The target was a YbhB/YbcL family Raf kinase inhibitor-like protein from Thermococcus: MDLEIGSVFHNGEYIPVEFTCDGENVNPPIFIGHIDPEVKSLVIIMDDPDAPGGTFTHWIAWNIPPLGEIPKGVPKQPEVDAPVHVIQGRNDFGMVGYGGPCPPRGHGIHHYHFKVYGLDTTLNLRPGSGRRELEEAMKGHVVQWGELVGLYRRD

The starting design was a helical minibinder of 66 residues: MKKFTKRVRKALLLMSMDAAQAGDREAAEVYREALESDDEEKLEELMEYFGISEDEFDELIERELR

Co-folded model of the target and the binder:
Amino acid sequence: MDLEIGSVFHNGEYIPVEFTCDGENVNPPIFIGHIDPEVKSLVIIMDDPDAPGGTFTHWIAWNIPPLGEIPKGVPKQPEVDAPVHVIQGRNDFGMVGYGGPCPPRGHGIHHYHFKVYGLDTTLNLRPGSGRRELEEAMKGHVVQWGELVGLYRRD
Amino acid sequence: MKKFTKRVRKALLLMSMDAAQAGDREAAEVYREALESDDEEKLEELMEYFGISEDEFDELIERELR
Repeated sequence: MDLEIGSVFHNGEYIPVEFTCDGENVNPPIFIGHIDPEVKSLVIIMDDPDAPGGTFTHWIAWNIPPLGEIPKGVPKQPEVDAPVHVIQGRNDFGMVGYGGPCPPRGHGIHHYHFKVYGLDTTLNLRPGSGRRELEEAMKGHVVQWGELVGLYRRD
Repeated sequence: MKKFTKRVRKALLLMSMDAAQAGDREAAEVYREALESDDEEKLEELMEYFGISEDEFDELIERELR
């Protein structure tokens, strides 16, 4: 890993409620450091490996400009033009865009991985596509990556 | 007939997300379709799907938002 990934919470800290299903259900700002000049676009994949049915995908987005920040509250649509261009896919809630932490009450702490990948190309992938299609399109293009882990639980 | 208030929208969203997390994709879709439709007739369909009365639906909404 050689991308440095940050937000308004530190790695291993609880995700503020604003960014969860118990709050506004919007994505936190994501700060990306050490982006090499060869990176043409970013991908973010947020998931929870602790979900009872296996890894649960909360957010996928691609063709993000390598500008060091993904802003808070990206509109939940397949193609976003402002304030930055973002293409988003379908998460495991069946929705396009960010779906915040929503672990079952009483199941303890879940670990939410915000994985960011630097690609040497942009992707020709239909807006609203799924994670499988995104991962296939990324093959052979990943030149950097990093992650931020946030915690959440519901009582 | 129950109206689409801000409270009802929030509850439907939470119920959809809860069902999805539990692996009940059919229930999650029922809640999501009602939320996305913004159509009171879809609330009637949701109540029929779960076999609940309007009073039971109101209680479900309030319990979810507590």

The site consisted mostly of target loops, with Asp48, Phe56, His58 and Tyr112 contributed by strands. The binder approached it chiefly through helix 1. Binder Met17 rested against target Cys21, Asn25, Phe93, Gly99 and Cys102, binder Gln21 touched target Phe56, Phe93 and Cys102, and binder Asp18 formed a salt bridge with target Arg154. All structures and outcomes here were computed rather than measured.

## Variant 1: L13I

L13I underperformed the starting design in silico and was dropped. Binder Leu13, in helix 1, had lain against target Met95. The variant could not be placed reliably on the target, so its contacts were unknown. Isoleucine branches nearer the backbone, which may have suited this spot less well.

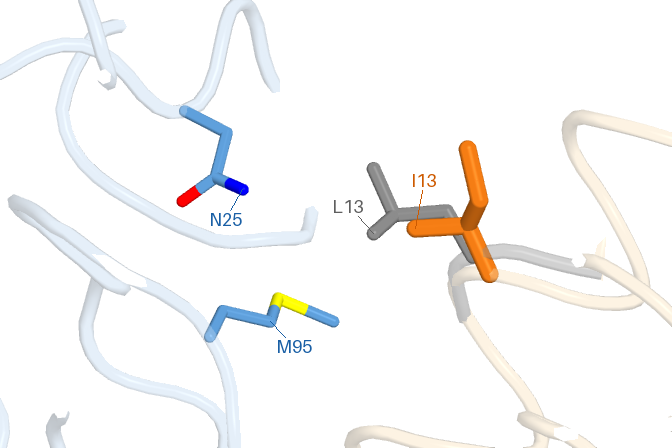
L13I near target Asn25 and Met95, with the old side chain gray, the new one orange and target residues blue. The close-ups each come from a single predicted structure, whose polar contacts are dashed; the discussion ignores those that don't recur across predictions.

## Variant 2: Q21E

Q21E outperformed the starting design in silico and became the running best. Like the glutamine, binder Glu21 touched target Phe56 and Cys102, but it left Phe93 for Pro103 and Tyr112. It also hydrogen-bonded to target His58, Tyr112 and the Cys102 backbone. A carboxylate is a strong acceptor, and these bonds plausibly outweighed the nearby negative charge of target Asp48.

Alongside it, binder Ala20 and Ala22 gained contact with target Phe56 and Pro104, respectively. Binder Lys10 lost its backbone bonds to target Cys21 and Gly23, and binder Arg32 left target Met95.

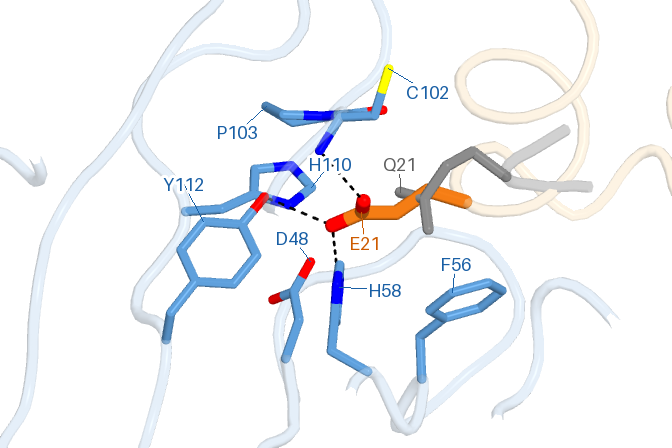
Q21E with target Asp48, Phe56, His58, Cys102 and Tyr112.

## Variant 3: A20M

With A20M, the design underperformed the running best in silico. Binder Met20 touched the same target rings as the alanine, Phe56 and Phe93, while binder Met17 lost target Asn25 and Gly99. Binder Glu64 also came near the like-charged target Asp22. The extra bulk may have shifted helix 1 without finding a new partner.

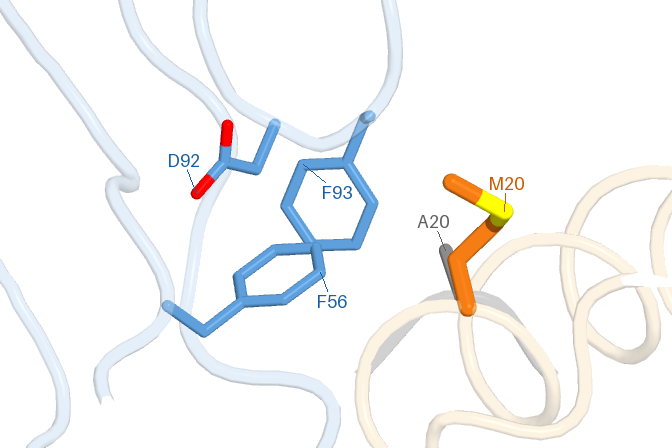
A20M beside target Phe56 and Phe93.

## Variant 4: R25K

R25K left performance essentially unchanged in silico and was not kept. Neither arginine nor lysine at this helix 2 position held a lasting contact with the target. Binder Arg32 regained target Met95, to no evident benefit.

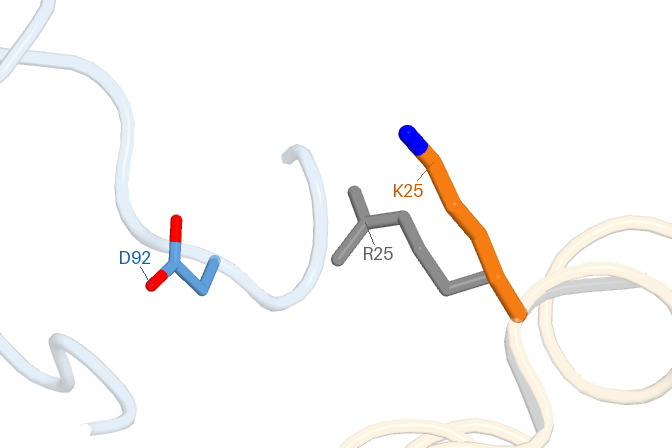
R25K with target Asp92.

## Variant 5: M17Y

M17Y underperformed the running best in silico by a wide margin. Binder Met17 had nestled among target Cys21, Asn25, Phe93, Gly99 and Cys102, whereas the tyrosine variant had no dependable placement. A flexible, nonpolar chain probably fitted between these loops in a way that a rigid ring could not.

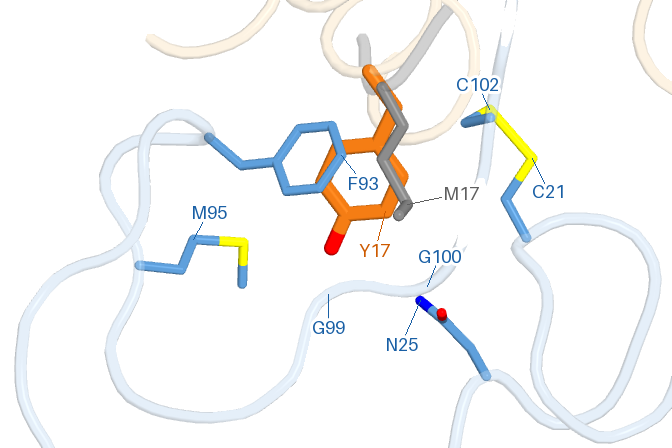
M17Y among target Cys21, Asn25, Phe93, Gly99 and Cys102.

## Variant 6: D18S

The D18S variant outperformed the running best in silico, and the mutation was carried forward with Q21E. Binder Ser18 replaced the aspartate's salt bridge to target Arg154 with a hydrogen bond, and binder Met17 lost target Asn25. These contacts alone did not explain the gain. Possibly a small, neutral side chain was easier to accommodate a turn away from the binder's charged Glu21.

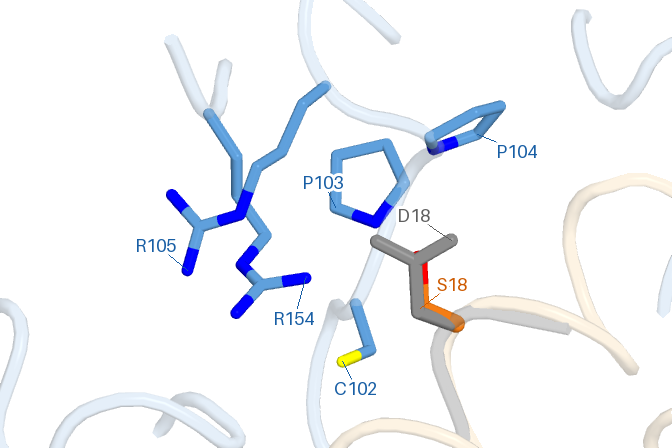
D18S near target Pro103, Arg105 and Arg154.

## Variant 7: E21H

In silico, E21H severely underperformed the running best. Binder His21 kept the hydrogen bonds to target His58 and the Cys102 backbone, touched Pro101, and bonded to Asp48 instead of repelling it. However, the bond to target Tyr112 disappeared. The ring perhaps could not reproduce the carboxylate's acceptor geometry, and removing an apparent charge conflict did not compensate.

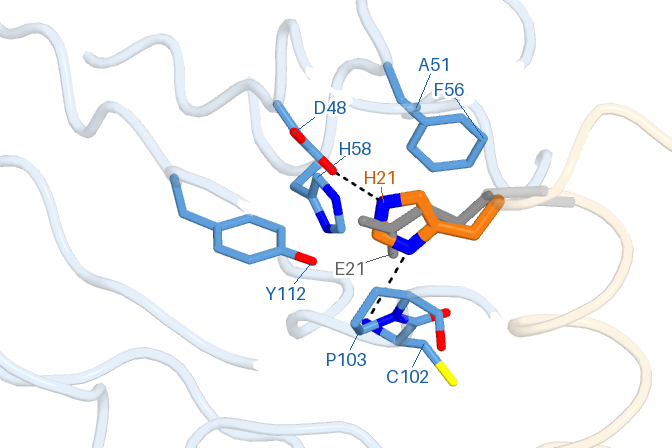
E21H with target Asp48, His58, Cys102 and Tyr112.

## Variant 8: S18H

S18H underperformed in silico, so the running best retained its serine. Both binder residues hydrogen-bonded to target Arg154, and the contacts did not distinguish them. Since serine had now fared better than both aspartate and histidine, small size seemed the likeliest advantage.

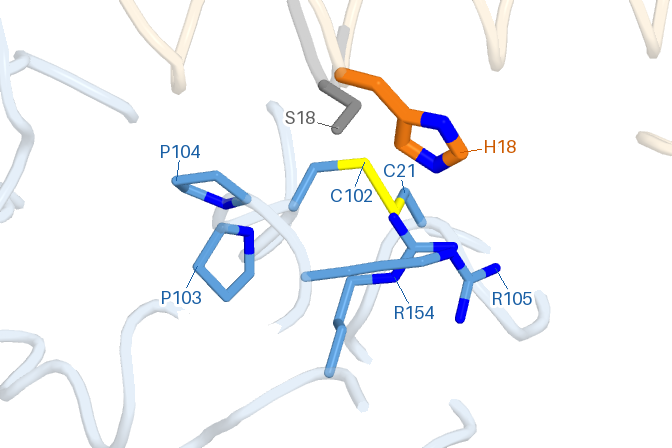
S18H near target Pro103, Arg105 and Arg154.

## Variant 9: R32K

R32K roughly matched the running best in silico and was set aside. Binder Arg32, in helix 2, had been hydrogen-bonding to the backbone of target Phe93, while the shorter lysine only grazed target Phe93 and Gly94. Binder Glu64 gained a backbone hydrogen bond with target Arg105. The arginine's bond was apparently either minor or offset.

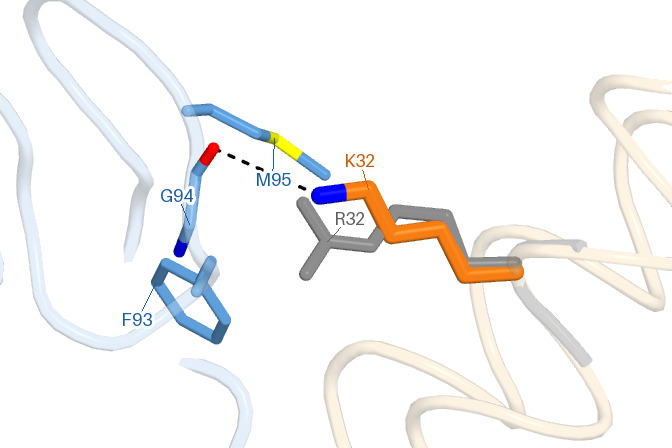
R32K beside target Phe93, Gly94 and Met95.

## Variant 10: A22V

A22V greatly underperformed the running best in silico. Binder Val22 still touched target Pro104, as the alanine had, but neighbouring Glu21 lost both its hydrogen bond and its packing with target Tyr112. The branched side chain may have pushed this end of helix 1 out of position. Recovered contacts at binder Lys10 and Met17 did not make up the difference.

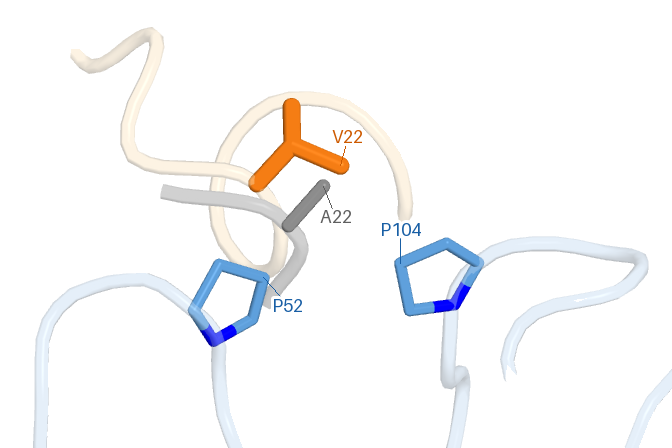
A22V with target Pro52 and Pro104.

## Variant 11: E64D

The conservative mutation E64D underperformed the running best in silico. From helix 4, binder Glu64 had formed salt bridges with target Arg105 and Arg154. Aspartate kept the Arg105 bridge and added a backbone hydrogen bond there, but lost Arg154. Being shorter by a methylene, it probably could not span both arginines.

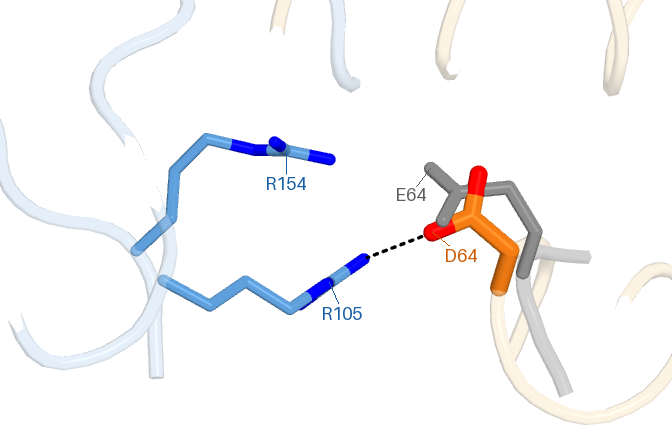
E64D with target Arg105 and Arg154.

## Variant 12: R32H

R32H made no appreciable difference in silico, and the running best stood. Binder His32 gave up the arginine's bond to the target Phe93 backbone and found no stable replacement. Together with R32K, this suggested that the position contributed little to predicted binding.

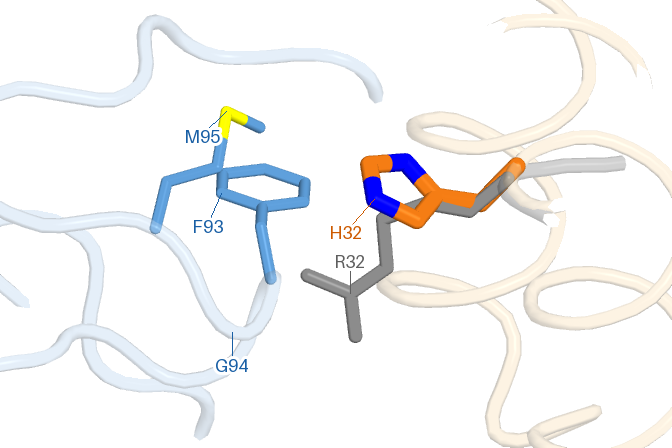
R32H beside target Phe93, Gly94 and Met95.

## Variant 13: L14W

Carrying L14W, the design underperformed the running best heavily in silico. Binder Leu14, in helix 1, had simply leaned on target Cys21. Tryptophan preserved that contact, bonded to the Cys21 backbone and reached target Asp22. The added contacts did not account for the result, though so large a ring may have been awkward to seat against this loop.

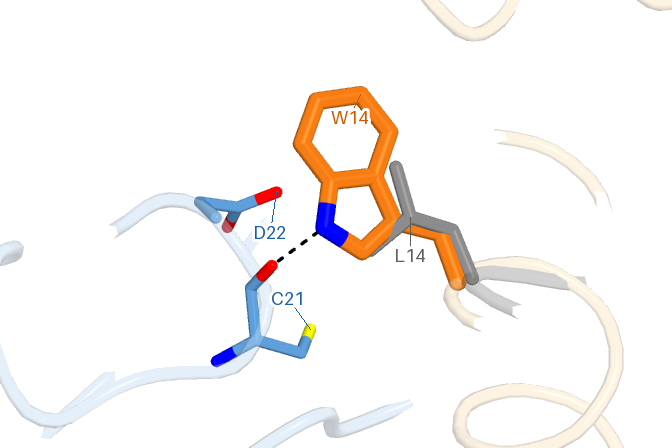
L14W next to target Cys21 and Asp22.

## Variant 14: E21M

E21M underperformed the running best in silico. Binder Met21 lay against target Pro52, Phe56, Phe93 and Pro104 but made none of the glutamate's hydrogen bonds. Binder Ser18, Ala22 and Glu64 also lost their links to target Arg154, Pro104 and Arg105, respectively, although binder Lys10 and Leu13 regained their original contacts. Nonpolar packing seemed a poor substitute for the polar network.

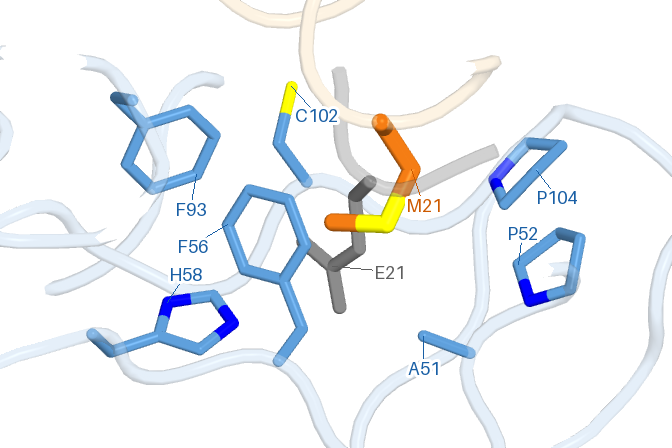
E21M among target Pro52, Phe56, Phe93 and Pro104.

## Variant 15: E21Y

Against the running best, E21Y underperformed in silico. Binder Tyr21 packed broadly and hydrogen-bonded to target Asp48, His58 and Tyr112, but lacked the glutamate's bond to the Cys102 backbone. Binder Ser18, Ala22 and Glu64 lost the same links as with methionine, suggesting that the ring was accommodated at the expense of the surrounding interface.

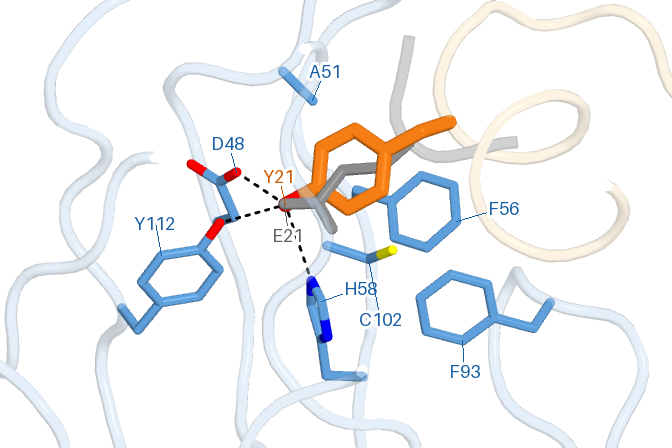
E21Y with target Asp48, Phe56, His58 and Tyr112.

## Variant 16: E64G

E64G underperformed the running best in silico. Without a side chain, binder position 64 lost its salt bridges to target Arg105 and Arg154, and extra contacts from binder Met17 to target Asn25 and Gly100 did not compensate. As with E64D, this pointed to the value of a long acidic side chain, though glycine may also have loosened helix 4.

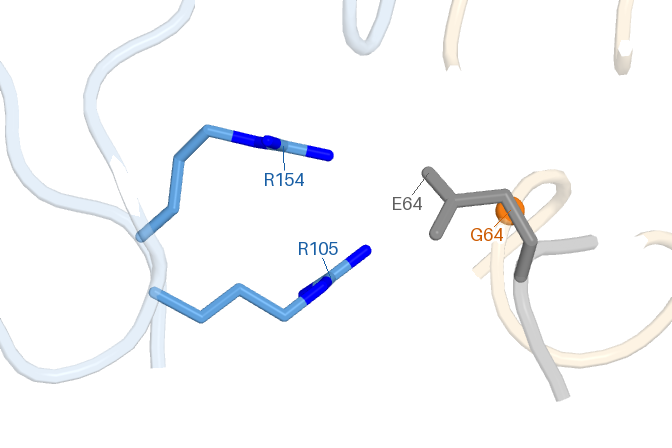
E64G with target Arg105 and Arg154.

## Variant 17: L14Y

In silico, L14Y underperformed the running best, though less severely than L14W had. Binder Tyr14 retained the leucine's contact with target Cys21 and bonded to the Gly23 backbone, while binder Met17 regained target Asn25. Again an aromatic residue had added a hydrogen bond and fared worse, consistent with a cost for bulk here.

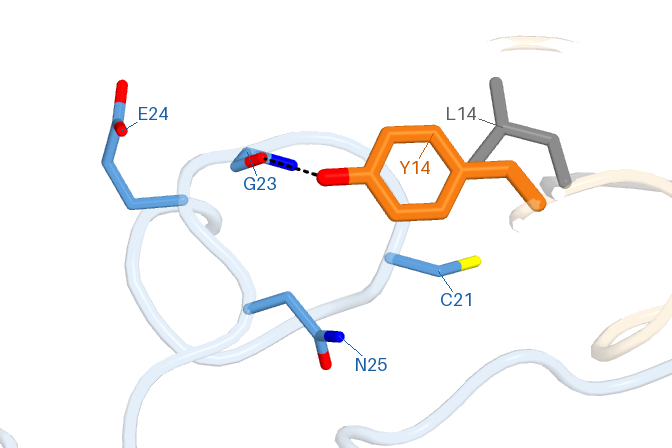
L14Y near target Cys21, Gly23 and Asn25.

## Variant 18: L14I

L14I outperformed the running best in silico and was kept. Binder Ile14 touched target Cys21 just as leucine had, so the differences lay elsewhere. Binder Lys10 bonded to the target Gly23 backbone and binder Met17 recovered target Asn25, although binder Glu64 came near the like-charged target Asp22. A change of shape without added bulk may have let helix 1 settle better against the loop.

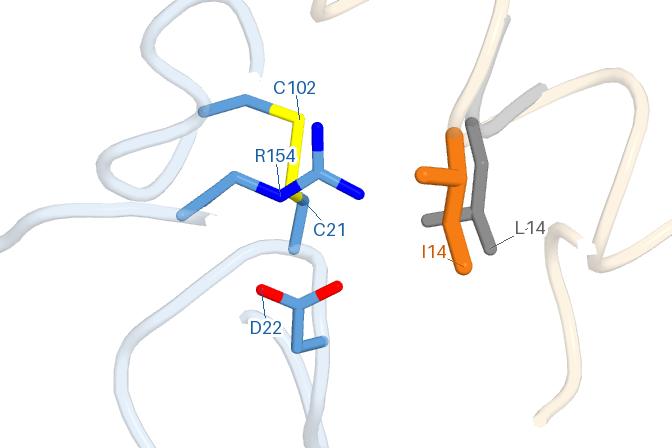
L14I near target Cys21 and Asp22.

## The final design and the target's preferences

The overall best design carried L14I/D18S/Q21E: MKKFTKRVRKALLIMSMSAAEAGDREAAEVYREALESDDEEKLEELMEYFGISEDEFDELIERELR

It outperformed the starting design in silico by a large margin, and its interface was predicted with confidence.

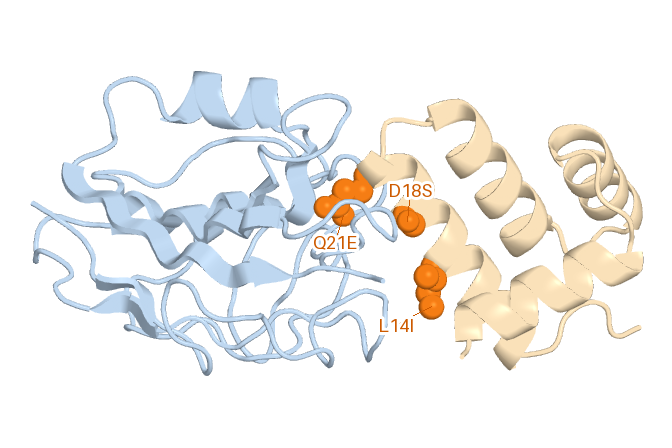
The final complex, with the target pale blue, the binder pale orange and the L14I/D18S/Q21E side chains as orange spheres.

The predictions favored an interface carried by binder helix 1. Position 21 did best as glutamate, the only residue tried that hydrogen-bonded to target His58, Tyr112 and the Cys102 backbone together. Binder position 17 favored flexible methionine between the target loops, and position 14 a compact aliphatic residue, preferably isoleucine, against target Cys21. Small side chains suited the surrounding binder positions: serine at 18 toward target Arg154, and alanine at 20 and 22 against target Phe56, Phe93 and Pro104. Beyond helix 1, binder position 64 favored glutamate, which reached both target Arg105 and Arg154, while positions 25 and 32 tolerated the mutations tried.

The predictions disfavored aromatic rings at binder positions 14, 17, 18 and 21, methionine at 21, added bulk at 20 or 22, isoleucine at 13, and shortening at 64. Extra contacts alone were a poor guide to predicted binding, which appeared to depend more on side chains that fitted without disturbing their neighbours.